# Tuning a minibinder against an Enterobacterales protein

The target is a cytoplasmic protein from Enterobacterales, or possibly one domain of it. The site combines the side of a helix with neighbouring strands and loops.

Target sequence: MFRLTCIELNNGEFAVYINNHYLWSEDACGERLYLGEVLEQLSLMPGVETGTIQEAVPEDEEWNWNDIADRVLPSLSACREGVTVADHIARLQQYPQDALCMGTFWLADDFMSLNDSLTEGEIAEAMRVCYHSHDACIGFNWDTLQFAIDHVKGG

Starting binder, 65 residues: PSEIEKRIAEKILKSSSAKEWLDLLSEEELEAIESAFGVSLSEDDVSEKSAVLIFRALKFIVQNQ

Co-folded model of the target and the binder:
Amino acid sequence: MFRLTCIELNNGEFAVYINNHYLWSEDACGERLYLGEVLEQLSLMPGVETGTIQEAVPEDEEWNWNDIADRVLPSLSACREGVTVADHIARLQQYPQDALCMGTFWLADDFMSLNDSLTEGEIAEAMRVCYHSHDACIGFNWDTLQFAIDHVKGG
Amino acid sequence: PSEIEKRIAEKILKSSSAKEWLDLLSEEELEAIESAFGVSLSEDDVSEKSAVLIFRALKFIVQNQ
């Protein structure tokens, strides 16, 4: 539902996010803010989870909090942008079971057939790359799957 | 949600800042927030920062429910 995250740098600066949305930050300029009680009570609200992430100060002196957050916070869109087996079943169940249907679908096994060292997380990320790169004139095929795998593995 | 919580939420949606929000709240509504978060929302530095954090978090939650 909601995830409240404190990102703490090794220089003592920190920022607070809810999901991927910025709420607050403190810098090293000697300003103090007693947020502990507020954060504790927010964490007790229904549907709110909390976490803390430790990070090193970026080498670039012109860094900003959103760049750090984009790198370290979990992607919330991964689950929302994916189409599950259940989603496909629900869509097809609106039609007669003996109706003719054309299409293909691609599963984790198809990705593993191209690269058998992929983790479940890497496969999910490769699927997201496929969806974001989708061109209706090309569709999904072995080449688009391989491209997405190469992208996830650093290529 | 209680009638007080509904009014607090309606007022947070109308507000663009924590100060604007706190100025809209009745005494009863303000006491409810102070009790829920264990803070005083007076005008000192600690209370002001707590109010901003509370406002931003609650507004995000209300907007995304």

The binder's fourth helix lies along the site, running from target L33 and Y34, past L23 and W24, to F2 and I18. Binder F37, on the third helix, rests against the target's helix. All structures and outcomes here come from prediction, not measurement, and real binding may differ.

Each trial makes one or more mutations in the template, the best design so far.

## The fourth helix and its neighbours

Consider A57L, which is predicted to worsen binding greatly. In the template, this fourth-helix alanine packs against target L42. With leucine, no reliable bound arrangement emerges, which suggests that the space is too tight for its larger, branched side chain.

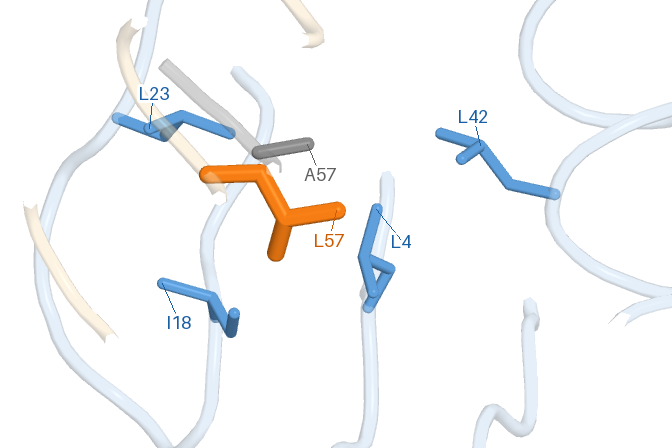
A57L beside target L4, I18, L23 and L42, with the old side chain gray, the new one orange and target residues blue. In every panel, a dashed line is a polar contact in that particular model; a bond that most other predictions lack is treated as absent in the text.

The combined S40P, S42T and I61M change is expected to help binding, and this variant becomes the template. In the binder's loop, P40 packs on target Y34, which serine did not steadily touch, while T42 makes no lasting contact. On the fourth helix, M61 keeps isoleucine's partners, target F2, I18 and M45. Binder V39 also gains target Y34 and V38, and binder V46 gains target L33, although binder L53 loses target L35. Proline may steady the loop against the tyrosine ring, but no single mutation can take the credit.

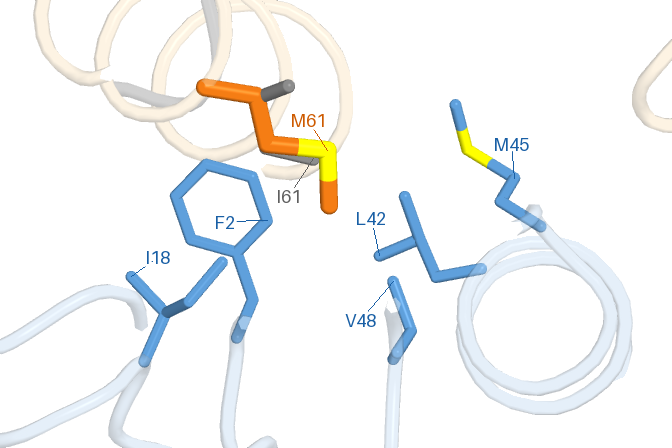
I61M among target F2, I18, L42, M45 and V48.

Variant S50T with L53E, modelled against the target, shows a large loss in affinity. Binder S50 only grazes the target's L33 to V38 stretch, whereas binder L53 sits among target L23, V38 and L39. The variant has no dependable pose. Burying a carboxylate among those nonpolar groups is the likelier cause, though threonine may contribute.

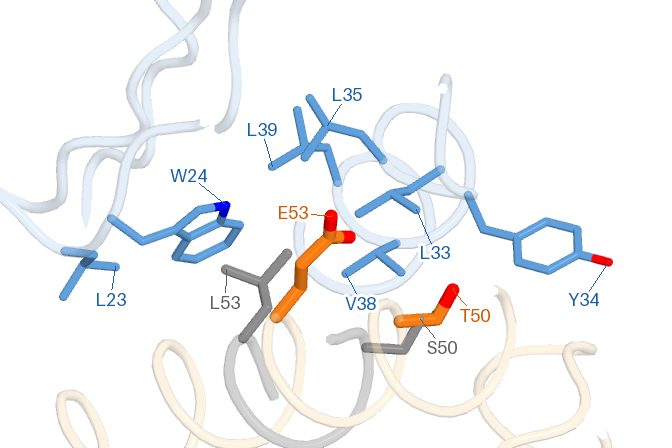
L53E and S50T near target L23, W24, Y34, L35, V38 and L39.

## The edges of the interface

Consider F37Y, which tends to weaken predicted binding. Both rings pack on target V38, Q41 and L42, so the contacts do not explain the loss. The added hydroxyl may give up water without finding a good hydrogen-bond partner.

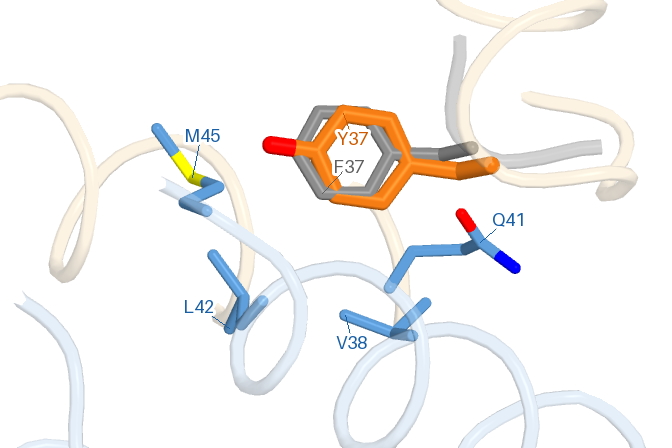
F37Y against target V38, Q41, L42 and M45.

The V46D change is about neutral for computed binding, and the template stays. Near the start of the binder's fourth helix, valine touches target E31, L33 and Y34, and aspartate keeps the latter two. This position is probably exposed enough for a charge to remain hydrated.

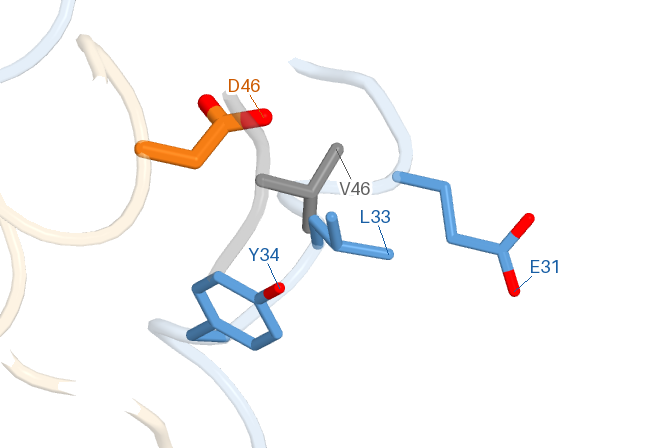
V46D near target E31, L33 and Y34.

Variant V46G with K49E and M61L gives a predicted loss in affinity. Glycine barely reaches target L33 and Y34. Binder E49 still packs on target W24, but the lysine's salt bridge to target E26 is gone, leaving like charges close together. Binder L61 keeps methionine's partners, while binder L58 loses target M45. The charge reversal is a plausible cause, as is glycine's tendency to loosen a helix.

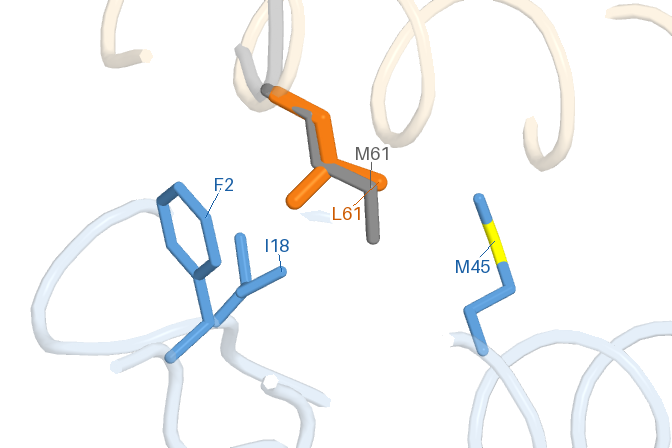
M61L with target F2, I18 and M45, the old binder overlaid on the new pose.

Consider A36S with F60L, a pair expected to worsen binding. Binder position 36, on the third helix, only brushes target Q41 either way. Binder F60 spreads across target F2, I18, N19 and H21, and leucine no longer reaches N19. Binder M61 also loses target I18, though binder L53 regains target L35. A broad ring may cover this strand surface better, but the serine's effect cannot be separated out.

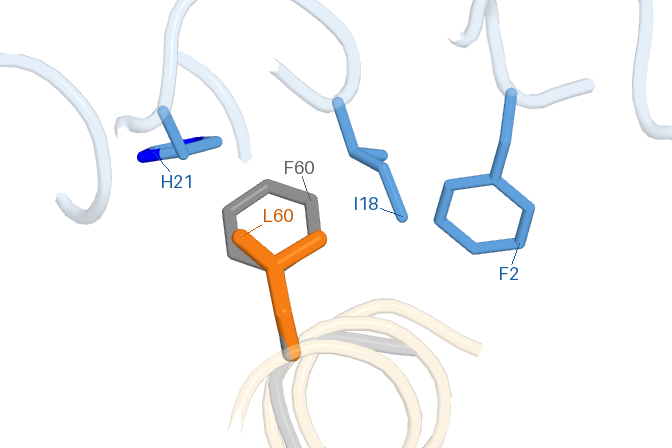
F60L with target F2, I18 and H21, the old binder overlaid on the new pose.

## The nonpolar surface between the target's helix and strands

The V39I and L53M change hurts predicted binding. In the binder's loop, I39 keeps target Y34 but trades target V38 for E37. Binder M53 retains target V38 and L39, loses L23, and reaches V16, W24 and L35. Touching more residues need not mean fitting better: flexible methionine may fill the space less snugly, or isoleucine may displace the loop.

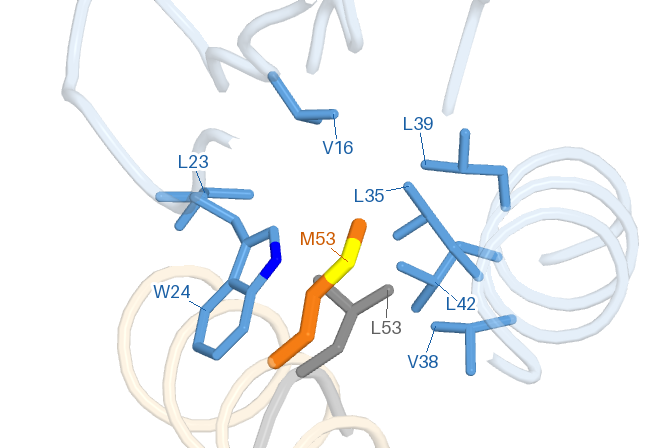
L53M among target V16, L23, W24, L35, V38, L39 and L42.

Variant V39T with F60L and M61L shows a large drop in modelled affinity. No convincing complex forms. Threonine puts a hydroxyl where binder V39 met target Y34 and V38, while the two leucines reshape the patch covering target F2 and I18. Weakening two separate regions at once may be more than the interface can absorb.

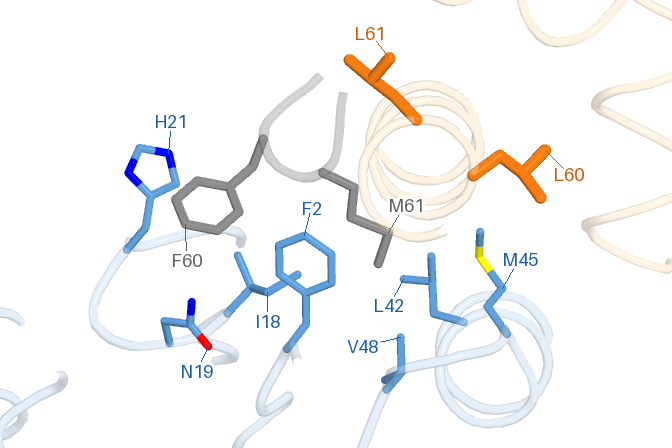
M61L and F60L near target F2, I18, N19, H21 and M45, the variant overlaid on the earlier design's pose.

Consider R56L with A57I, which tends to reduce computed affinity. Binder R56 hydrogen-bonds to the backbone of target L23. Leucine packs on target L23 and W24 but cannot make that bond. Binder I57 keeps target L42 and exchanges L23 for L4. Contacts shift elsewhere too, with binder F37, V39 and L53 each losing a partner, though L53 and K49 each gain one. The complex survives a larger residue at 57 here, but crowding or the missing bond could explain the decline.

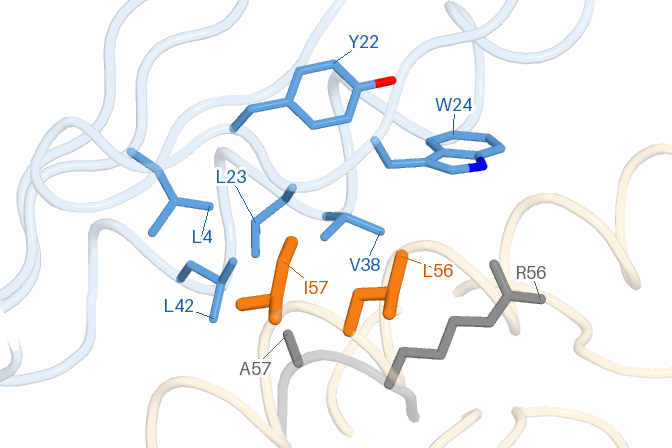
A57I and R56L near target L4, Y22, L23, W24, V38 and L42.

## Around target Y34

The V46A change is predicted to help binding, and it is carried into the template. Alanine keeps target L33 and Y34 and lets go of E31, while binder K49 gains packing against target E26. Alanine favors a helix more than valine does, and its small size may let this end settle more comfortably. Since aspartate was also tolerated, valine's nonpolar bulk seems unnecessary here.

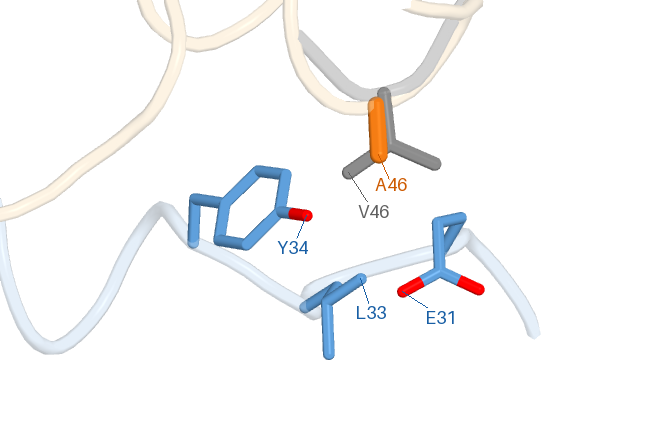
V46A with target E31, L33 and Y34, the old binder overlaid on the new pose.

Variant D44L brings an expected loss in affinity. This aspartate in the binder's loop only skims target Y34, and leucine finds no stable partner. Binder S50 gains a hydrogen bond to the backbone of target L33, but binder A46 loses target L33 and Y34, and binder V39 loses target V38. The aspartate may help shape the turn into the fourth helix, and so position its neighbours.

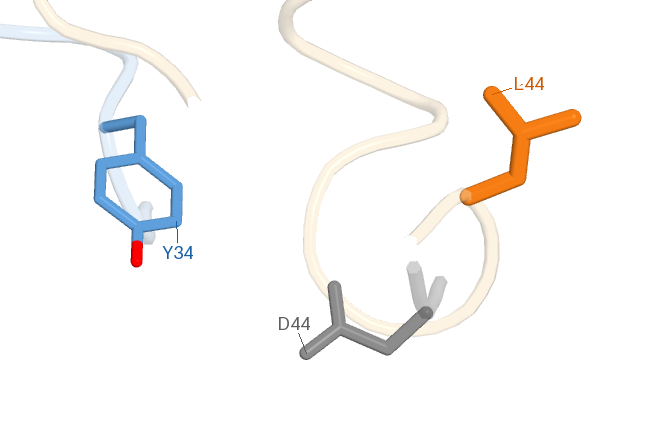
D44L near target Y34.

## Facing target L23 and L42

Consider L53A with A57L and M61L, which is predicted to worsen binding severely. The variant has no credible placement on the target. Alanine removes most of the side chain that met target L23, V38 and L39, while leucine adds bulk beside target L42 and replaces the methionine facing target M45. A57L was very damaging alone, and making room one turn away does not rescue it in this combination.

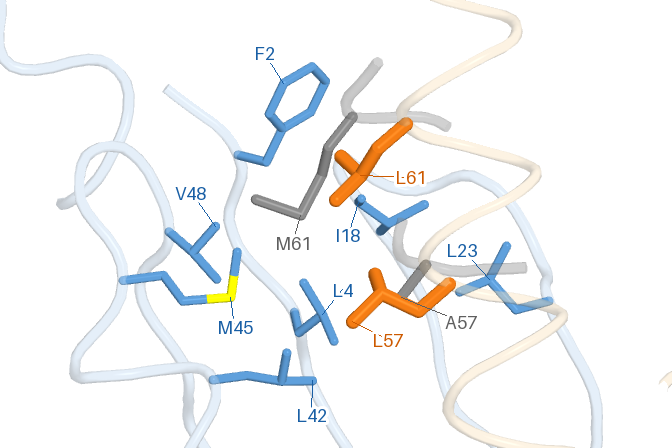
M61L and A57L near target F2, L4, I18, L23, L42 and M45.

The F37Y, L53D and A57H change badly hurts modelled binding. Again the binder finds no trustworthy pose. All three positions face the nonpolar surface around target V38 and L42, and all become more polar. A buried charge at 53 and a bulky ring at 57 probably add to the cost already seen for tyrosine.

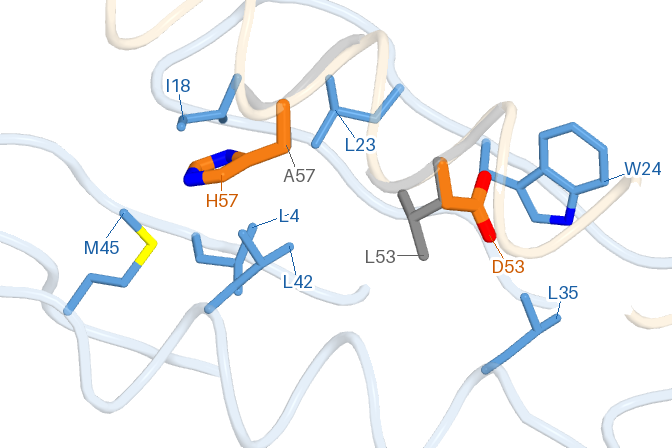
L53D and A57H near target L4, I18, L23, W24, L35 and L42, the variant overlaid on the earlier design's pose.

Variant R56W shows a large loss in predicted affinity. Arginine's packing and backbone hydrogen bond with target L23 disappear, and tryptophan lies against target F2 and I18 instead. Binder M61 gains target V48, but binder L53 loses target L23, and binder K49 loses its packing on target E26 and its hydrogen bond to the backbone of target E31. Arginine appears to hold the helix against the strand in a way that added nonpolar surface cannot replace.

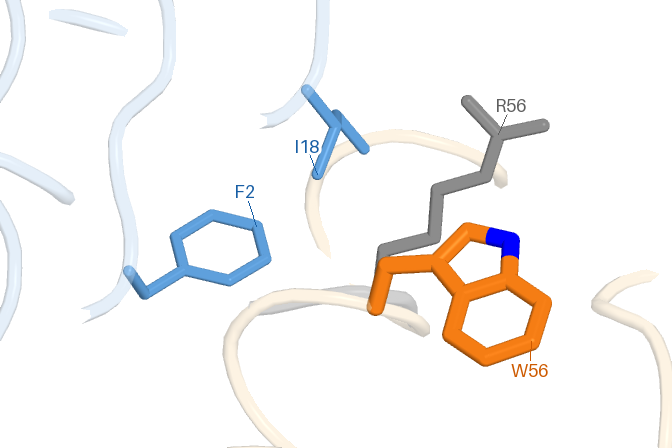
R56W with target F2 and I18, the old binder overlaid on the new pose.

## The third helix and the flanks of the fourth

Consider A36M with F37Q and S47A, which is expected to weaken binding greatly. Neither M36 nor Q37 holds a contact, so the binder's packing from position 37 onto target V38, Q41 and L42 is lost. The pose shifts: binder A47 packs on target Y34 and a few other contacts form, but binder V39 and P40 come away. Losing the phenyl ring probably frees this side of the binder, although that mutation is not tested alone.

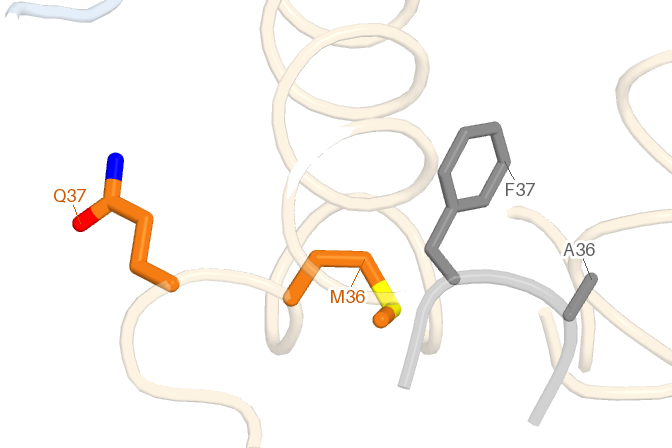
F37Q and A36M, the old binder overlaid on the new pose, with no target residue close enough to draw.

The I33V and S50A change helps computed binding, and both mutations enter the template. Binder position 33, on the third helix, has no regular contact before or after. Binder A50, like serine, only grazes target Y34, L35 and V38. The new packing is elsewhere, with binder S47 on target Y34 and binder R56 on target W24. Alanine may stabilize the helix and suit its nonpolar surroundings, or valine may adjust the binder's core.

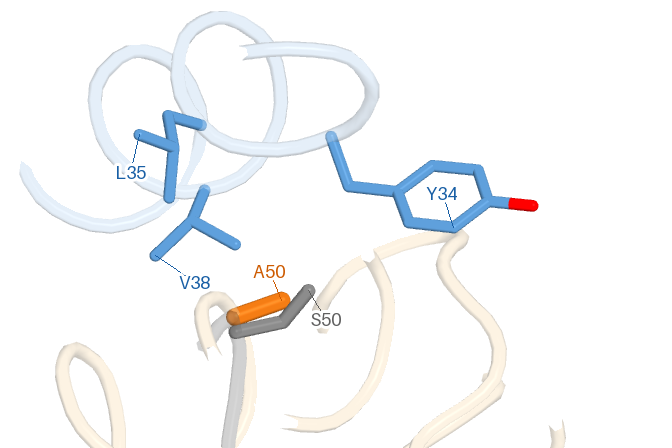
S50A near target Y34, L35 and V38.

Variant V52T leaves predicted affinity about the same, so the template keeps valine. Both side chains pack on target W24. They have similar shapes, and this flank of the helix probably leaves threonine's hydroxyl access to water.

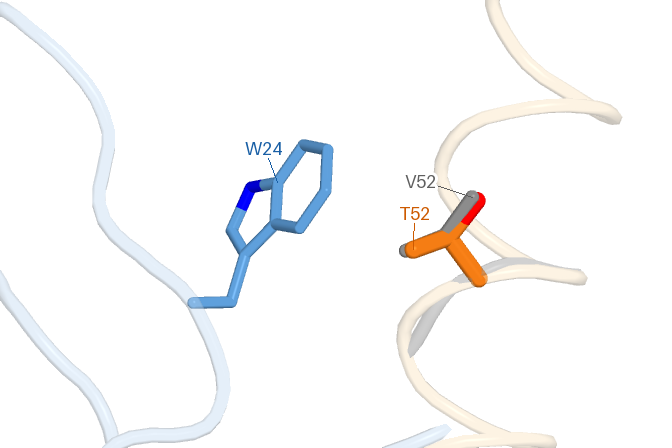
V52T against target W24, the old binder overlaid on the new pose.

## What this target wants from a binder

The best design carries I33V, S40P, S42T, V46A, S50A and I61M. It is predicted to bind far better than the start, and its interface is modelled with confidence.

Final binder: PSEIEKRIAEKILKSSSAKEWLDLLSEEELEAVESAFGVPLTEDDASEKAAVLIFRALKFMVQNQ

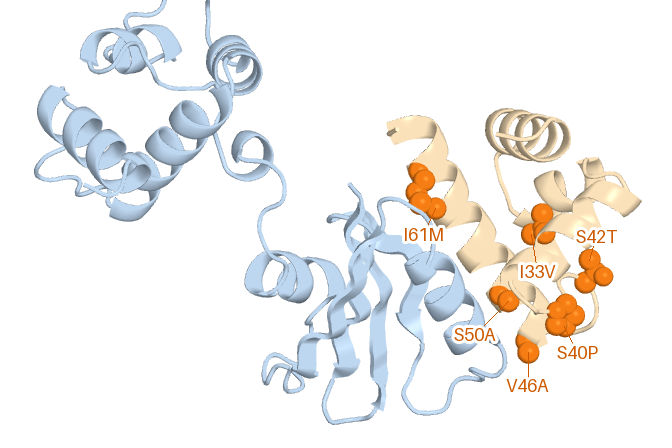
The whole final complex, with the target pale blue, the binder pale orange and side chains that differ from the start as orange spheres.

The predictions favor a closely fitted nonpolar centre: binder L53 against target L23, V38 and L39, a small A57 against target L42, and F37 on the target's helix. At one end, they favor binder F60 and M61 over target F2 and I18. At the other, they favor binder V39 and P40 on target Y34, with alanines at 46 and 50. Of the accepted mutations, only V46A is shown to help by itself, and the support for L53, F60 and V39 also comes from combined changes.

The favored polar residues are binder R56, bonded to the backbone of target L23, binder K49, paired with target E26, and binder D44 in the loop. Binder positions 46 and 52 tolerate aspartate and threonine, respectively, without predicted benefit.

The predictions argue against charge at binder position 53, bulk at 57, polar groups at 37 and an acidic residue at 49. They also discourage trading R56 or D44 for a hydrophobic side chain simply to add nonpolar surface.